# A minibinder against an octopus PIF1-like helicase

A threonine in one of the target's loops offers hydrogen bonds through both its side chain and its backbone, amid a largely hydrophobic site. The target is the ATP-dependent DNA helicase PIF1-like from Octopus, possibly a single domain of it. All structures and binding effects described here were computed, and none was measured.

Target sequence: MWKLPLLEQLPGERHIFNSIDTVFNINEAEDYPVEFLNSLTPPGLPPYSFHLKIGAPVMLFGNLDPPKLCNGTQLIIKKMMLTVFETTILTGKPSSEPVYIPRIPLIPSDMPFQYKRLQFPLKQLCNGY

Starting binder: LVEIFKLLLKDIKDMPDKSQRSVLRIFFREVRKSLKSEPNFYEKVKKRVEQFEKVLKEMGRPIYIDILREEMLN

The predicted pose of the binder on its target:
Amino acid sequence: MWKLPLLEQLPGERHIFNSIDTVFNINEAEDYPVEFLNSLTPPGLPPYSFHLKIGAPVMLFGNLDPPKLCNGTQLIIKKMMLTVFETTILTGKPSSEPVYIPRIPLIPSDMPFQYKRLQFPLKQLCNGY
Amino acid sequence: LVEIFKLLLKDIKDMPDKSQRSVLRIFFREVRKSLKSEPNFYEKVKKRVEQFEKVLKEMGRPIYIDILREEMLN
Repeated sequence: MWKLPLLEQLPGERHIFNSIDTVFNINEAEDYPVEFLNSLTPPGLPPYSFHLKIGAPVMLFGNLDPPKLCNGTQLIIKKMMLTVFETTILTGKPSSEPVYIPRIPLIPSDMPFQYKRLQFPLKQLCNGY
Repeated sequence: LVEIFKLLLKDIKDMPDKSQRSVLRIFFREVRKSLKSEPNFYEKVKKRVEQFEKVLKEMGRPIYIDILREEMLN
């Protein structure tokens, strides 16, 4: 399989943000095909590939700056940069300052081996069917 | 990681100082957290601090070295 087709085409322009994964043990890389690894979405990790649009609602994973930025905080994407998203808190007051969420290194807690996924700590909220 | 930190500094350079500090505290704290699960934690943290400090100096941001040390070495 050379390239996988996109599963869904959303109206408007989409932006794709792939994570950067670092494996501690290079010898284990041949034991699992890339498609199998990409299909793994352990609890507490963002997906390998984010497909996002400006205005998309997302939910924060983790406690980055409590009490303001805690697990479950809902955000609206306002601007997307290579390593930082400009957001606003969905439940905040209309005059709330912008909140900036960077890519961070994430480690899955339930894996028999350790690796890091460098990605935005966000979970897409369900936007479609 | 060092390359992503350079890109992060470029992405935030036009933000107010308060916003830049907020992003950097989050990034450094999470980097340290990610190292806690690795063997030789102290040595790895020390190397990361040295790498990030060099980048901050090279990119003209030495005023953020205090935040780097506070979040990574505490």

The binder's first helix lay along the target's Met81 to Val84, with Asp11 hydrogen bonded to that threonine, Thr83. Its second helix crossed the target's Tyr100 to Pro105. Mutations always refer to the binder.

## The Thr83 loop and the Pro105 strand

Round 1 combined Asp11Thr, Phe27Asp and Glu30Ile, and predicted affinity was far lower. The variant could not be placed reliably on the target. Asp11 had bonded to the target's Thr83 side chain and the Leu82 and Thr83 backbone, which threonine may be too short to reach.

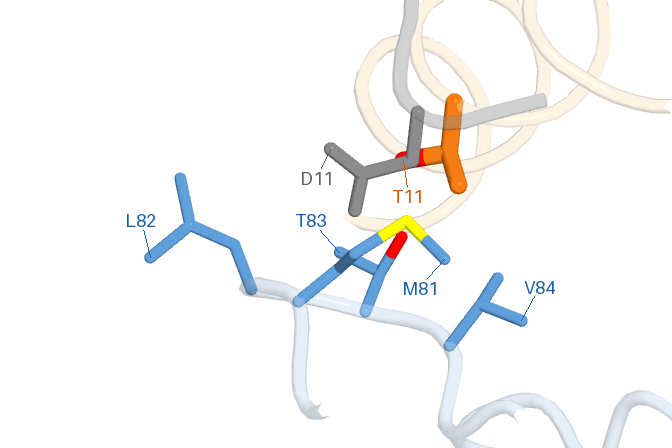
Asp11Thr, laid onto the earlier design's pose beside target Met81 to Val84, with the old side chain gray, the new one orange and target residues blue. Dashes in these pictures mark polar contacts in a single prediction; the text counts only contacts that most of the models share.

Ile4Glu, Phe27Tyr and Glu30Tyr came out ahead in the prediction in round 2 and were carried forward. Tyr30 kept glutamate's contacts with the target's Leu64 and Ile104 and added Leu106, suggesting that a ring suits this hydrophobic patch. Glu4 retained isoleucine's contacts, Tyr27 stayed peripheral, and the binder's Leu8 loosened against target Thr83 and Val84.

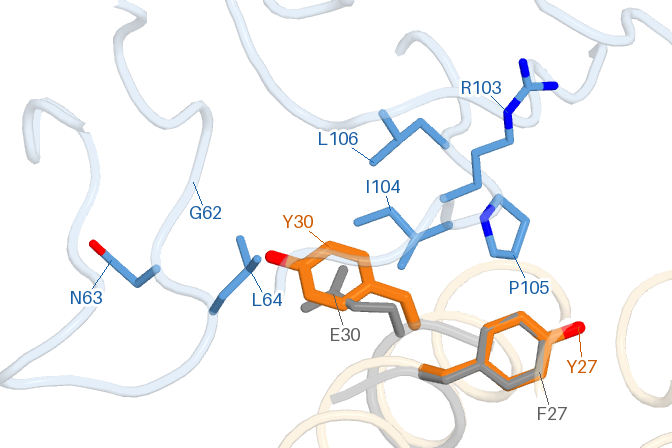
Glu30Tyr and Phe27Tyr with target Leu64 and Arg103 to Leu106.

## Around Phe24 and Lys116

In round 3, Ser34Glu, Glu38Arg and Pro62Glu left predicted affinity about level and were not kept. Glu34 reached the target's Phe24, while Arg38 gave up glutamate's salt bridge to target Lys116, so gain and loss may have cancelled. Binder position 62 stayed clear of the interface.

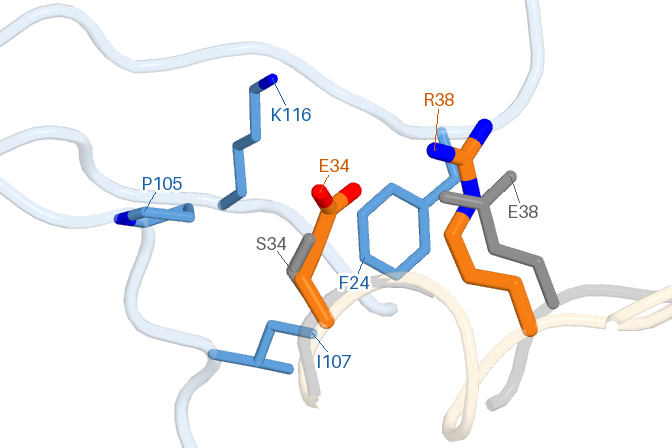
Ser34Glu and Glu38Arg with target Phe24, Pro105, Ile107 and Lys116.

Leu7Pro, Asp11Met and Ser22Gly, in round 4, were expected to hurt greatly. Met11 still touched the target's Met81 but lost aspartate's hydrogen bonds, and Pro7 left target Leu82. Proline and glycine also tend to destabilize helices. A salt bridge appeared between binder Lys18 and target Glu97 nonetheless.

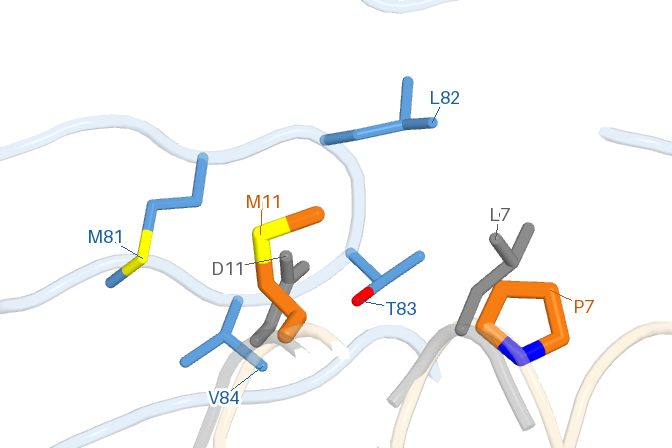
Asp11Met and Leu7Pro with target Met81 to Val84.

Round 5 tried Glu4Gln, Leu8Met and Ser34Asp, which fell far behind in the prediction. Gln4 lost the target's Ile20, Met8 remained marginal, and Asp34 gained a salt bridge to target Lys116. These modest shifts do not explain so large a drop.

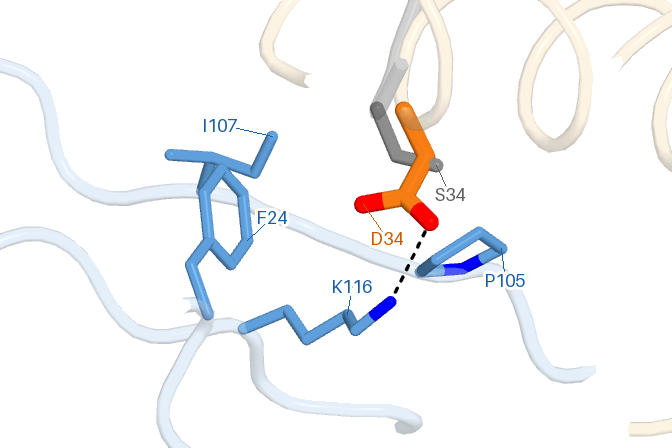
Ser34Asp with target Phe24, Pro105, Ile107 and Lys116.

With Ser19Asp, Ser34Glu and Glu38Arg in round 6, predicted affinity was higher, making this the best design so far. Positions 34 and 38 behaved as in round 3, so the difference lay in adding Asp19 or keeping Pro62. Asp19 rested against the target's Tyr100 as serine had, and the binder's Lys18 again paired with target Glu97.

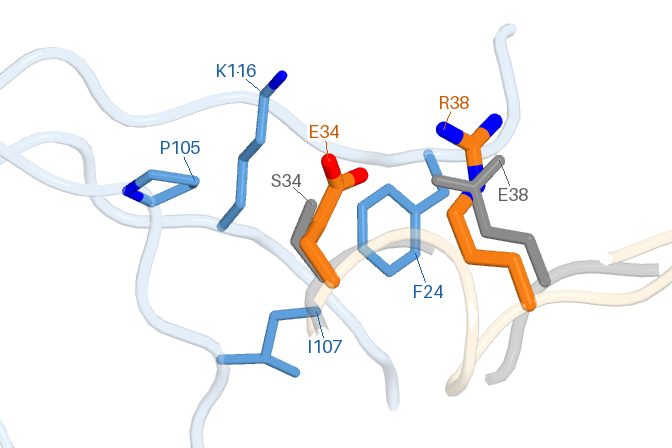
Ser34Glu and Glu38Arg with target Phe24, Pro105, Ile107 and Lys116.

Round 7 brought Leu7Asp, Ser22Thr and Glu34Val, which were expected to help and were all retained. Val34 gave up the target's Ile107 and Lys116 but kept Phe24 and Pro105, plausible partners for a small nonpolar group. Asp7 stayed on target Leu82, and Thr22 grazed Asp65. Elsewhere, binder Glu4 formed a salt bridge with target Lys116, Tyr27 settled against Pro105, and Arg38 hydrogen bonded to Gln114. No single mutation could be credited.

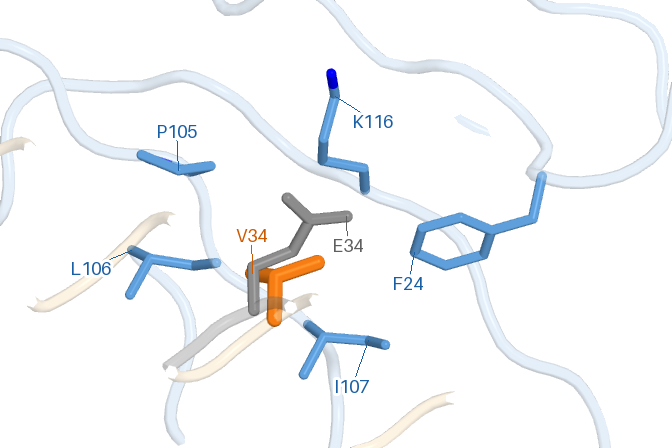
Glu34Val with target Phe24, Pro105 to Ile107 and Lys116.

## Tyr100 and the neighboring Met81 loop

Predicted affinity dropped sharply in round 8 with Glu4Val, Met15Leu and Val23Phe. Val4 could not pair with the target's Lys116, and Leu15 held Tyr100 but lost Met81. Phe23 added target Val84 to valine's contacts with Tyr100 and Pro102, though its bulk may have crowded the interface.

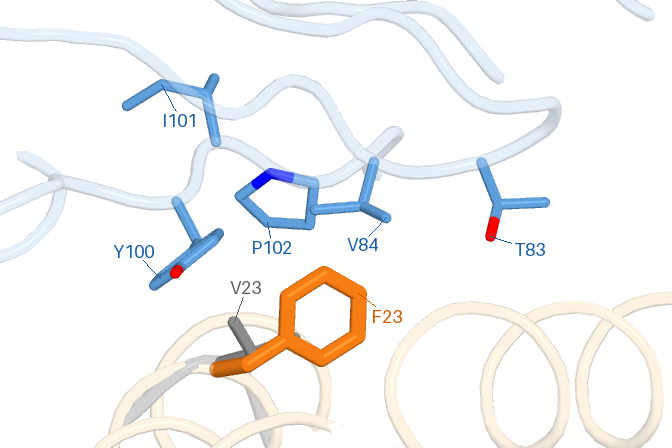
Val23Phe with target Thr83, Val84 and Tyr100 to Pro102.

Asp7Ser, Asp11Glu and Val31Leu came out behind in the round 9 prediction. Glu11 kept the hydrogen bonds and added one to the target's Val84 backbone, and Leu31 stayed on Pro105. However, Ser7 left target Leu82, binder Met15 left Met81, and Glu4 lost its salt bridge. The longer acid may have displaced the first helix.

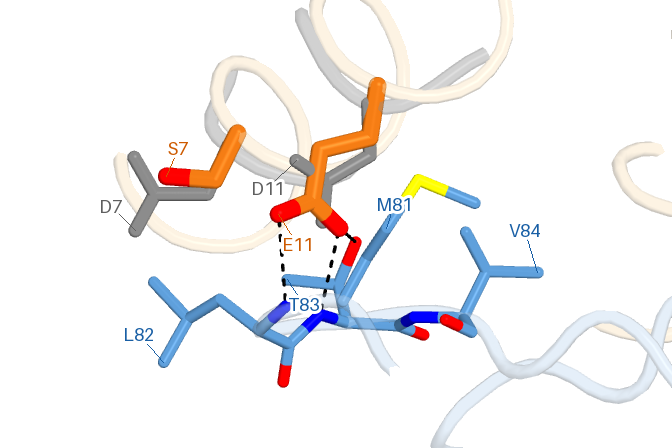
Asp11Glu and Asp7Ser with target Met81 to Val84.

## The Leu64 patch and its flanks

Round 10, with Asp19Phe, Tyr30Phe and Arg38Ile, made little difference to predicted affinity and was set aside. Phe30 reproduced tyrosine's contacts, suggesting that the ring mattered more than the hydroxyl. Phe19 spread onto the target's Glu97 and Pro98, while Ile38 kept Phe24 but lost the Gln114 hydrogen bond.

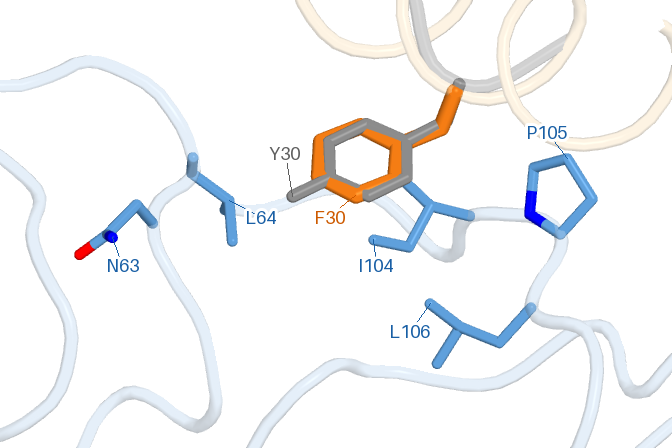
Tyr30Phe with target Asn63, Leu64 and Ile104 to Leu106.

In round 11, Asp11Leu, Thr22Tyr and Ile26Lys were expected to hurt badly, and no dependable binding arrangement emerged. Leucine cannot supply aspartate's hydrogen bonds. Lysine also put a charge where isoleucine had met the target's nonpolar Leu64 and Pro102, so either could have been responsible.

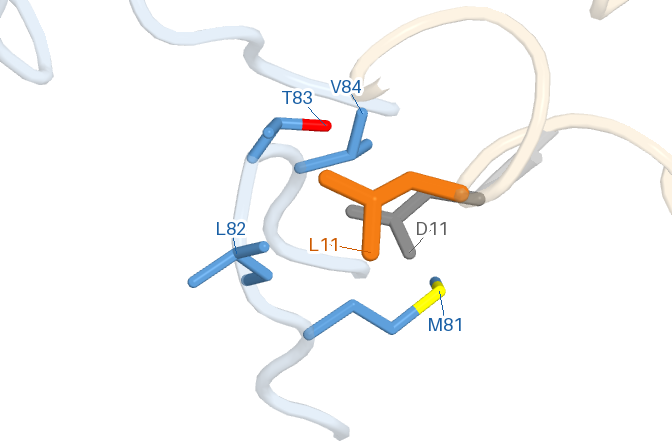
Asp11Leu laid onto the earlier design's pose, with target Met81 to Val84.

Asp7Asn, Tyr27Trp and Val34Phe gave much lower predicted affinity in round 12. Asn7 stayed on the target's Leu82, Phe34 added Ile107 and Lys116, and Trp27 traded Pro105 for a hydrogen bond to the Arg103 backbone. Binder Tyr30 also lost Pro105, and Glu4 its salt bridge, perhaps because the larger side chains shifted the fit.

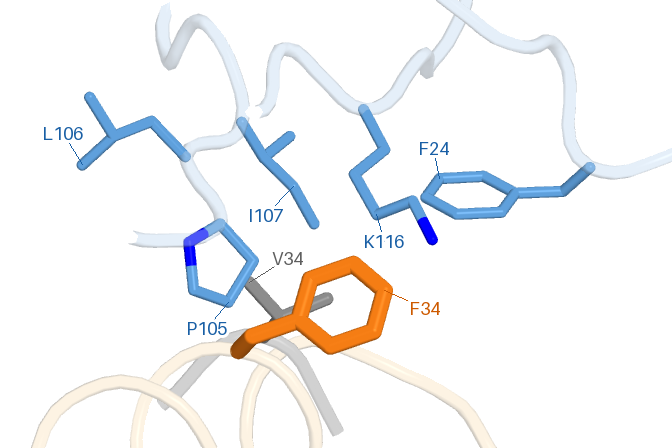
Val34Phe with target Phe24, Pro105 to Ile107 and Lys116.

Round 13 introduced Glu4Ile, Asp11Phe and Tyr30Ser, and the variant trailed far behind in the prediction. Ile4 lost the salt bridge, Phe11 covered the target's Met81 to Thr83 without hydrogen bonding, and Ser30 kept only Ile104. Separate parts of the interface were thinned at once.

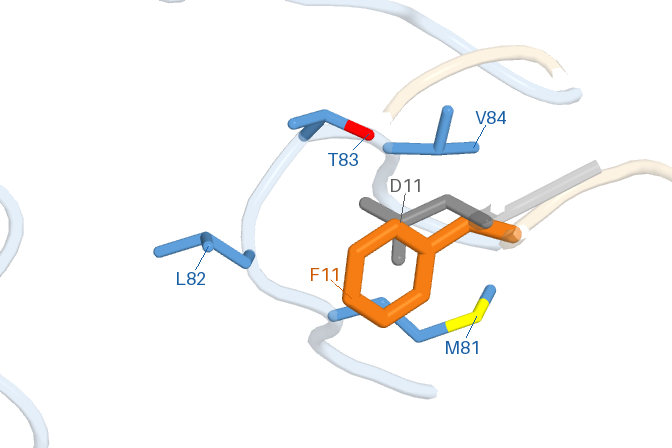
Asp11Phe with target Met81 to Val84.

Leu1Val, Leu8Arg and Tyr30Gln followed in round 14, with far lower predicted affinity and no trustworthy model of the complex. Both leucines had only brushed the target. Removing the ring at position 30, or bringing a charge near target Val84 and Pro102, may have been the cause.

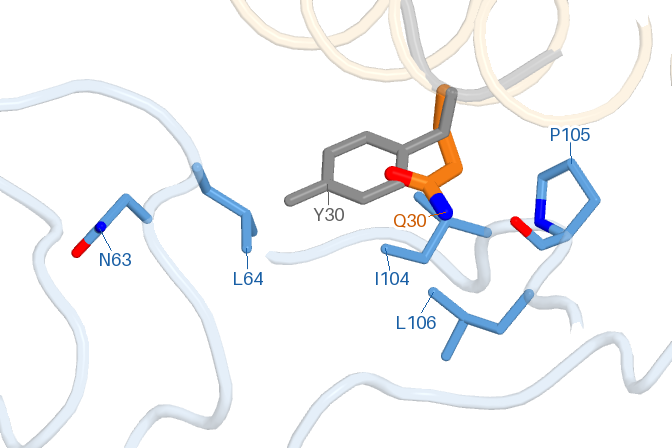
Tyr30Gln laid onto the earlier design's pose, with target Asn63, Leu64 and Ile104 to Leu106.

## Gln114, Leu118 and the edges of the site

For round 15, Leu8Thr, Val34Ile and Arg38Gln were expected to hurt severely. Thr8 gained a hydrogen bond to the target's Thr83 and Ile34 reached Ile107, but Gln38 lost the bond to Gln114. Binder Glu4, Val23 and Tyr27 lost target Lys116, Tyr100 and Pro105 respectively, hinting at a wider shift.

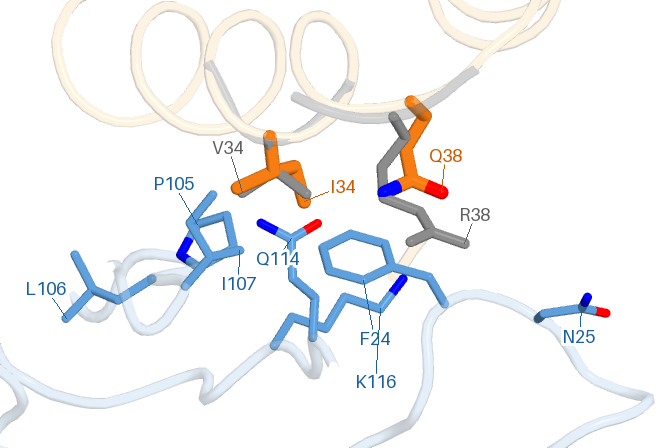
Val34Ile and Arg38Gln with target Phe24, Pro105, Ile107 and Gln114.

Predicted affinity was lower with Glu4Asp, Asp7Gln and Leu8Thr in round 16. The shorter Asp4 paired with the target's Arg103 instead of Lys116, while Gln7 and Thr8 both engaged Thr83. Binder Tyr27 and Tyr30 came off target Pro105, which may have outweighed those gains.

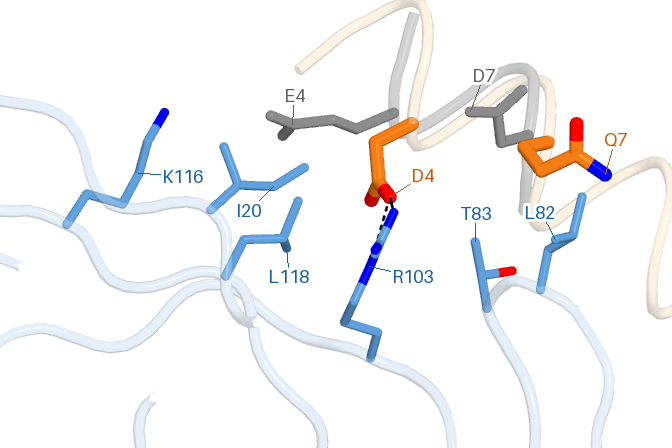
Glu4Asp and Asp7Gln with target Leu82, Thr83, Arg103, Lys116 and Leu118.

Round 17 put Leu1Ile, Val31Leu and Arg38Leu behind in the prediction. Positions 1 and 31 kept their contacts, and Leu38 touched the target's Gln114 without hydrogen bonding. That bond had also gone in round 10 at no net predicted cost, so the contacts left this result largely unexplained.

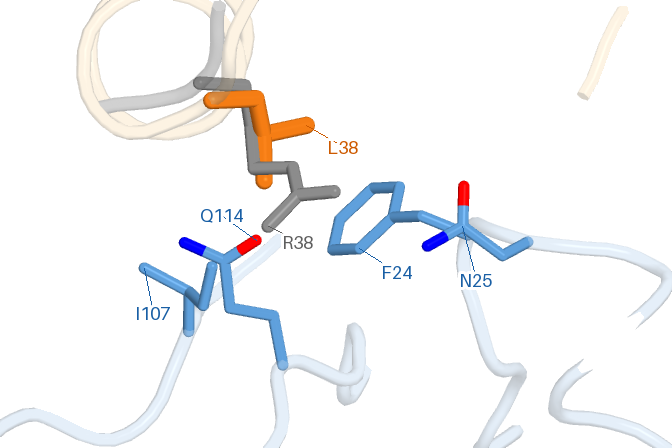
Arg38Leu with target Phe24, Asn25, Ile107 and Gln114.

Asp11Glu, Ile12Phe and Tyr27Asn lowered predicted affinity in round 18. As in round 9, Glu11 bonded more widely while binder residues 7 and 15 lost the target's Leu82 and Met81. Phe12 only skimmed target Val84, and both Asn27 and binder Val31 parted from Pro105.

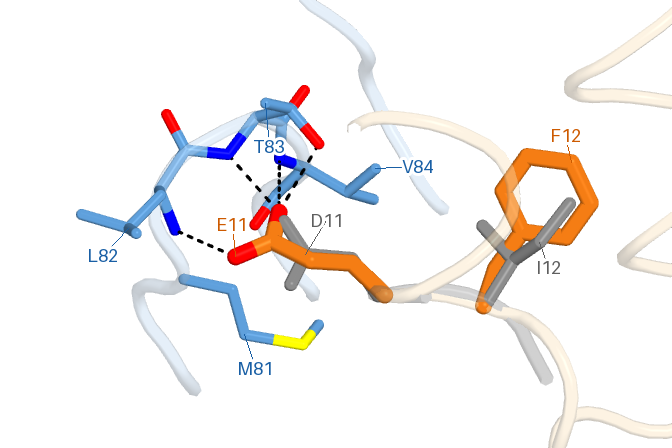
Asp11Glu and Ile12Phe with target Met81 to Val84.

In round 19, Leu1Ile, Tyr30Val and Arg38Lys came out far behind in the prediction. Ile1 stayed marginal and Lys38 preserved arginine's contacts, but Val30 held only the target's Ile104. Binder Tyr27 and Val31 also lost target Pro105, suggesting that the ring had helped seat the second helix.

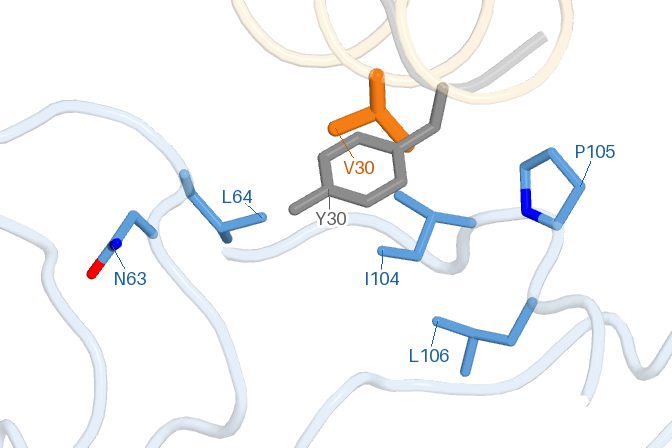
Tyr30Val with target Asn63, Leu64 and Ile104 to Leu106.

## What the site asks of a binder

The best design overall came from round 7 and carried Ile4Glu, Leu7Asp, Ser19Asp, Ser22Thr, Phe27Tyr, Glu30Tyr, Ser34Val and Glu38Arg. Its predicted affinity was far higher than the starting binder's, and its interface was modelled with confidence.

Final binder: LVEEFKDLLKDIKDMPDKDQRTVLRIYFRYVRKVLKSRPNFYEKVKKRVEQFEKVLKEMGRPIYIDILREEMLN

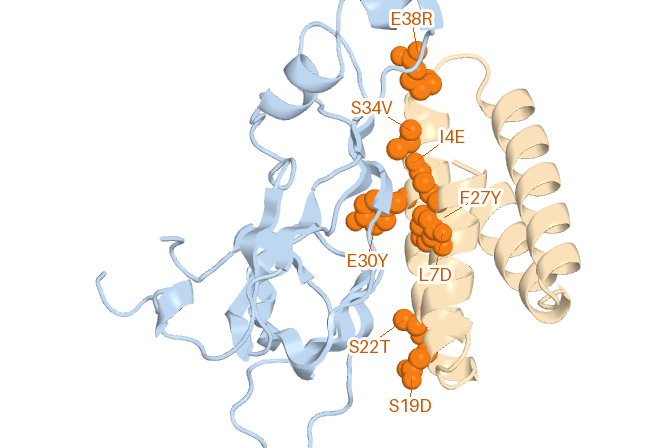
The final complex, with the target pale blue, the binder pale orange and side chains that differ from the start as orange spheres.

Because mutations came in groups, these preferences remain inferences. The predictions favored aspartate at binder position 11, bonded to the target's Leu82 and Thr83, and an aromatic ring at 30, covering target Leu64 and Ile104 to Leu106. Around the target's Pro105 they favored Tyr27 and compact valines at 31 and 34. Binder Met15, Val23 and Ile26 supplied nonpolar contact from target Met81 across Tyr100 and Pro102 to Leu64.

At the edges, the favored design paired binder Glu4 with target Lys116, Lys18 with Glu97, and Arg38 with Gln114, although position 38 appeared less strict. The predictions argued against replacing Asp11, even with glutamate, against small or non-aromatic residues at 30, and against added hydrophobic bulk at 23, 31 or 34. New contacts tended not to help when established ones were lost alongside them.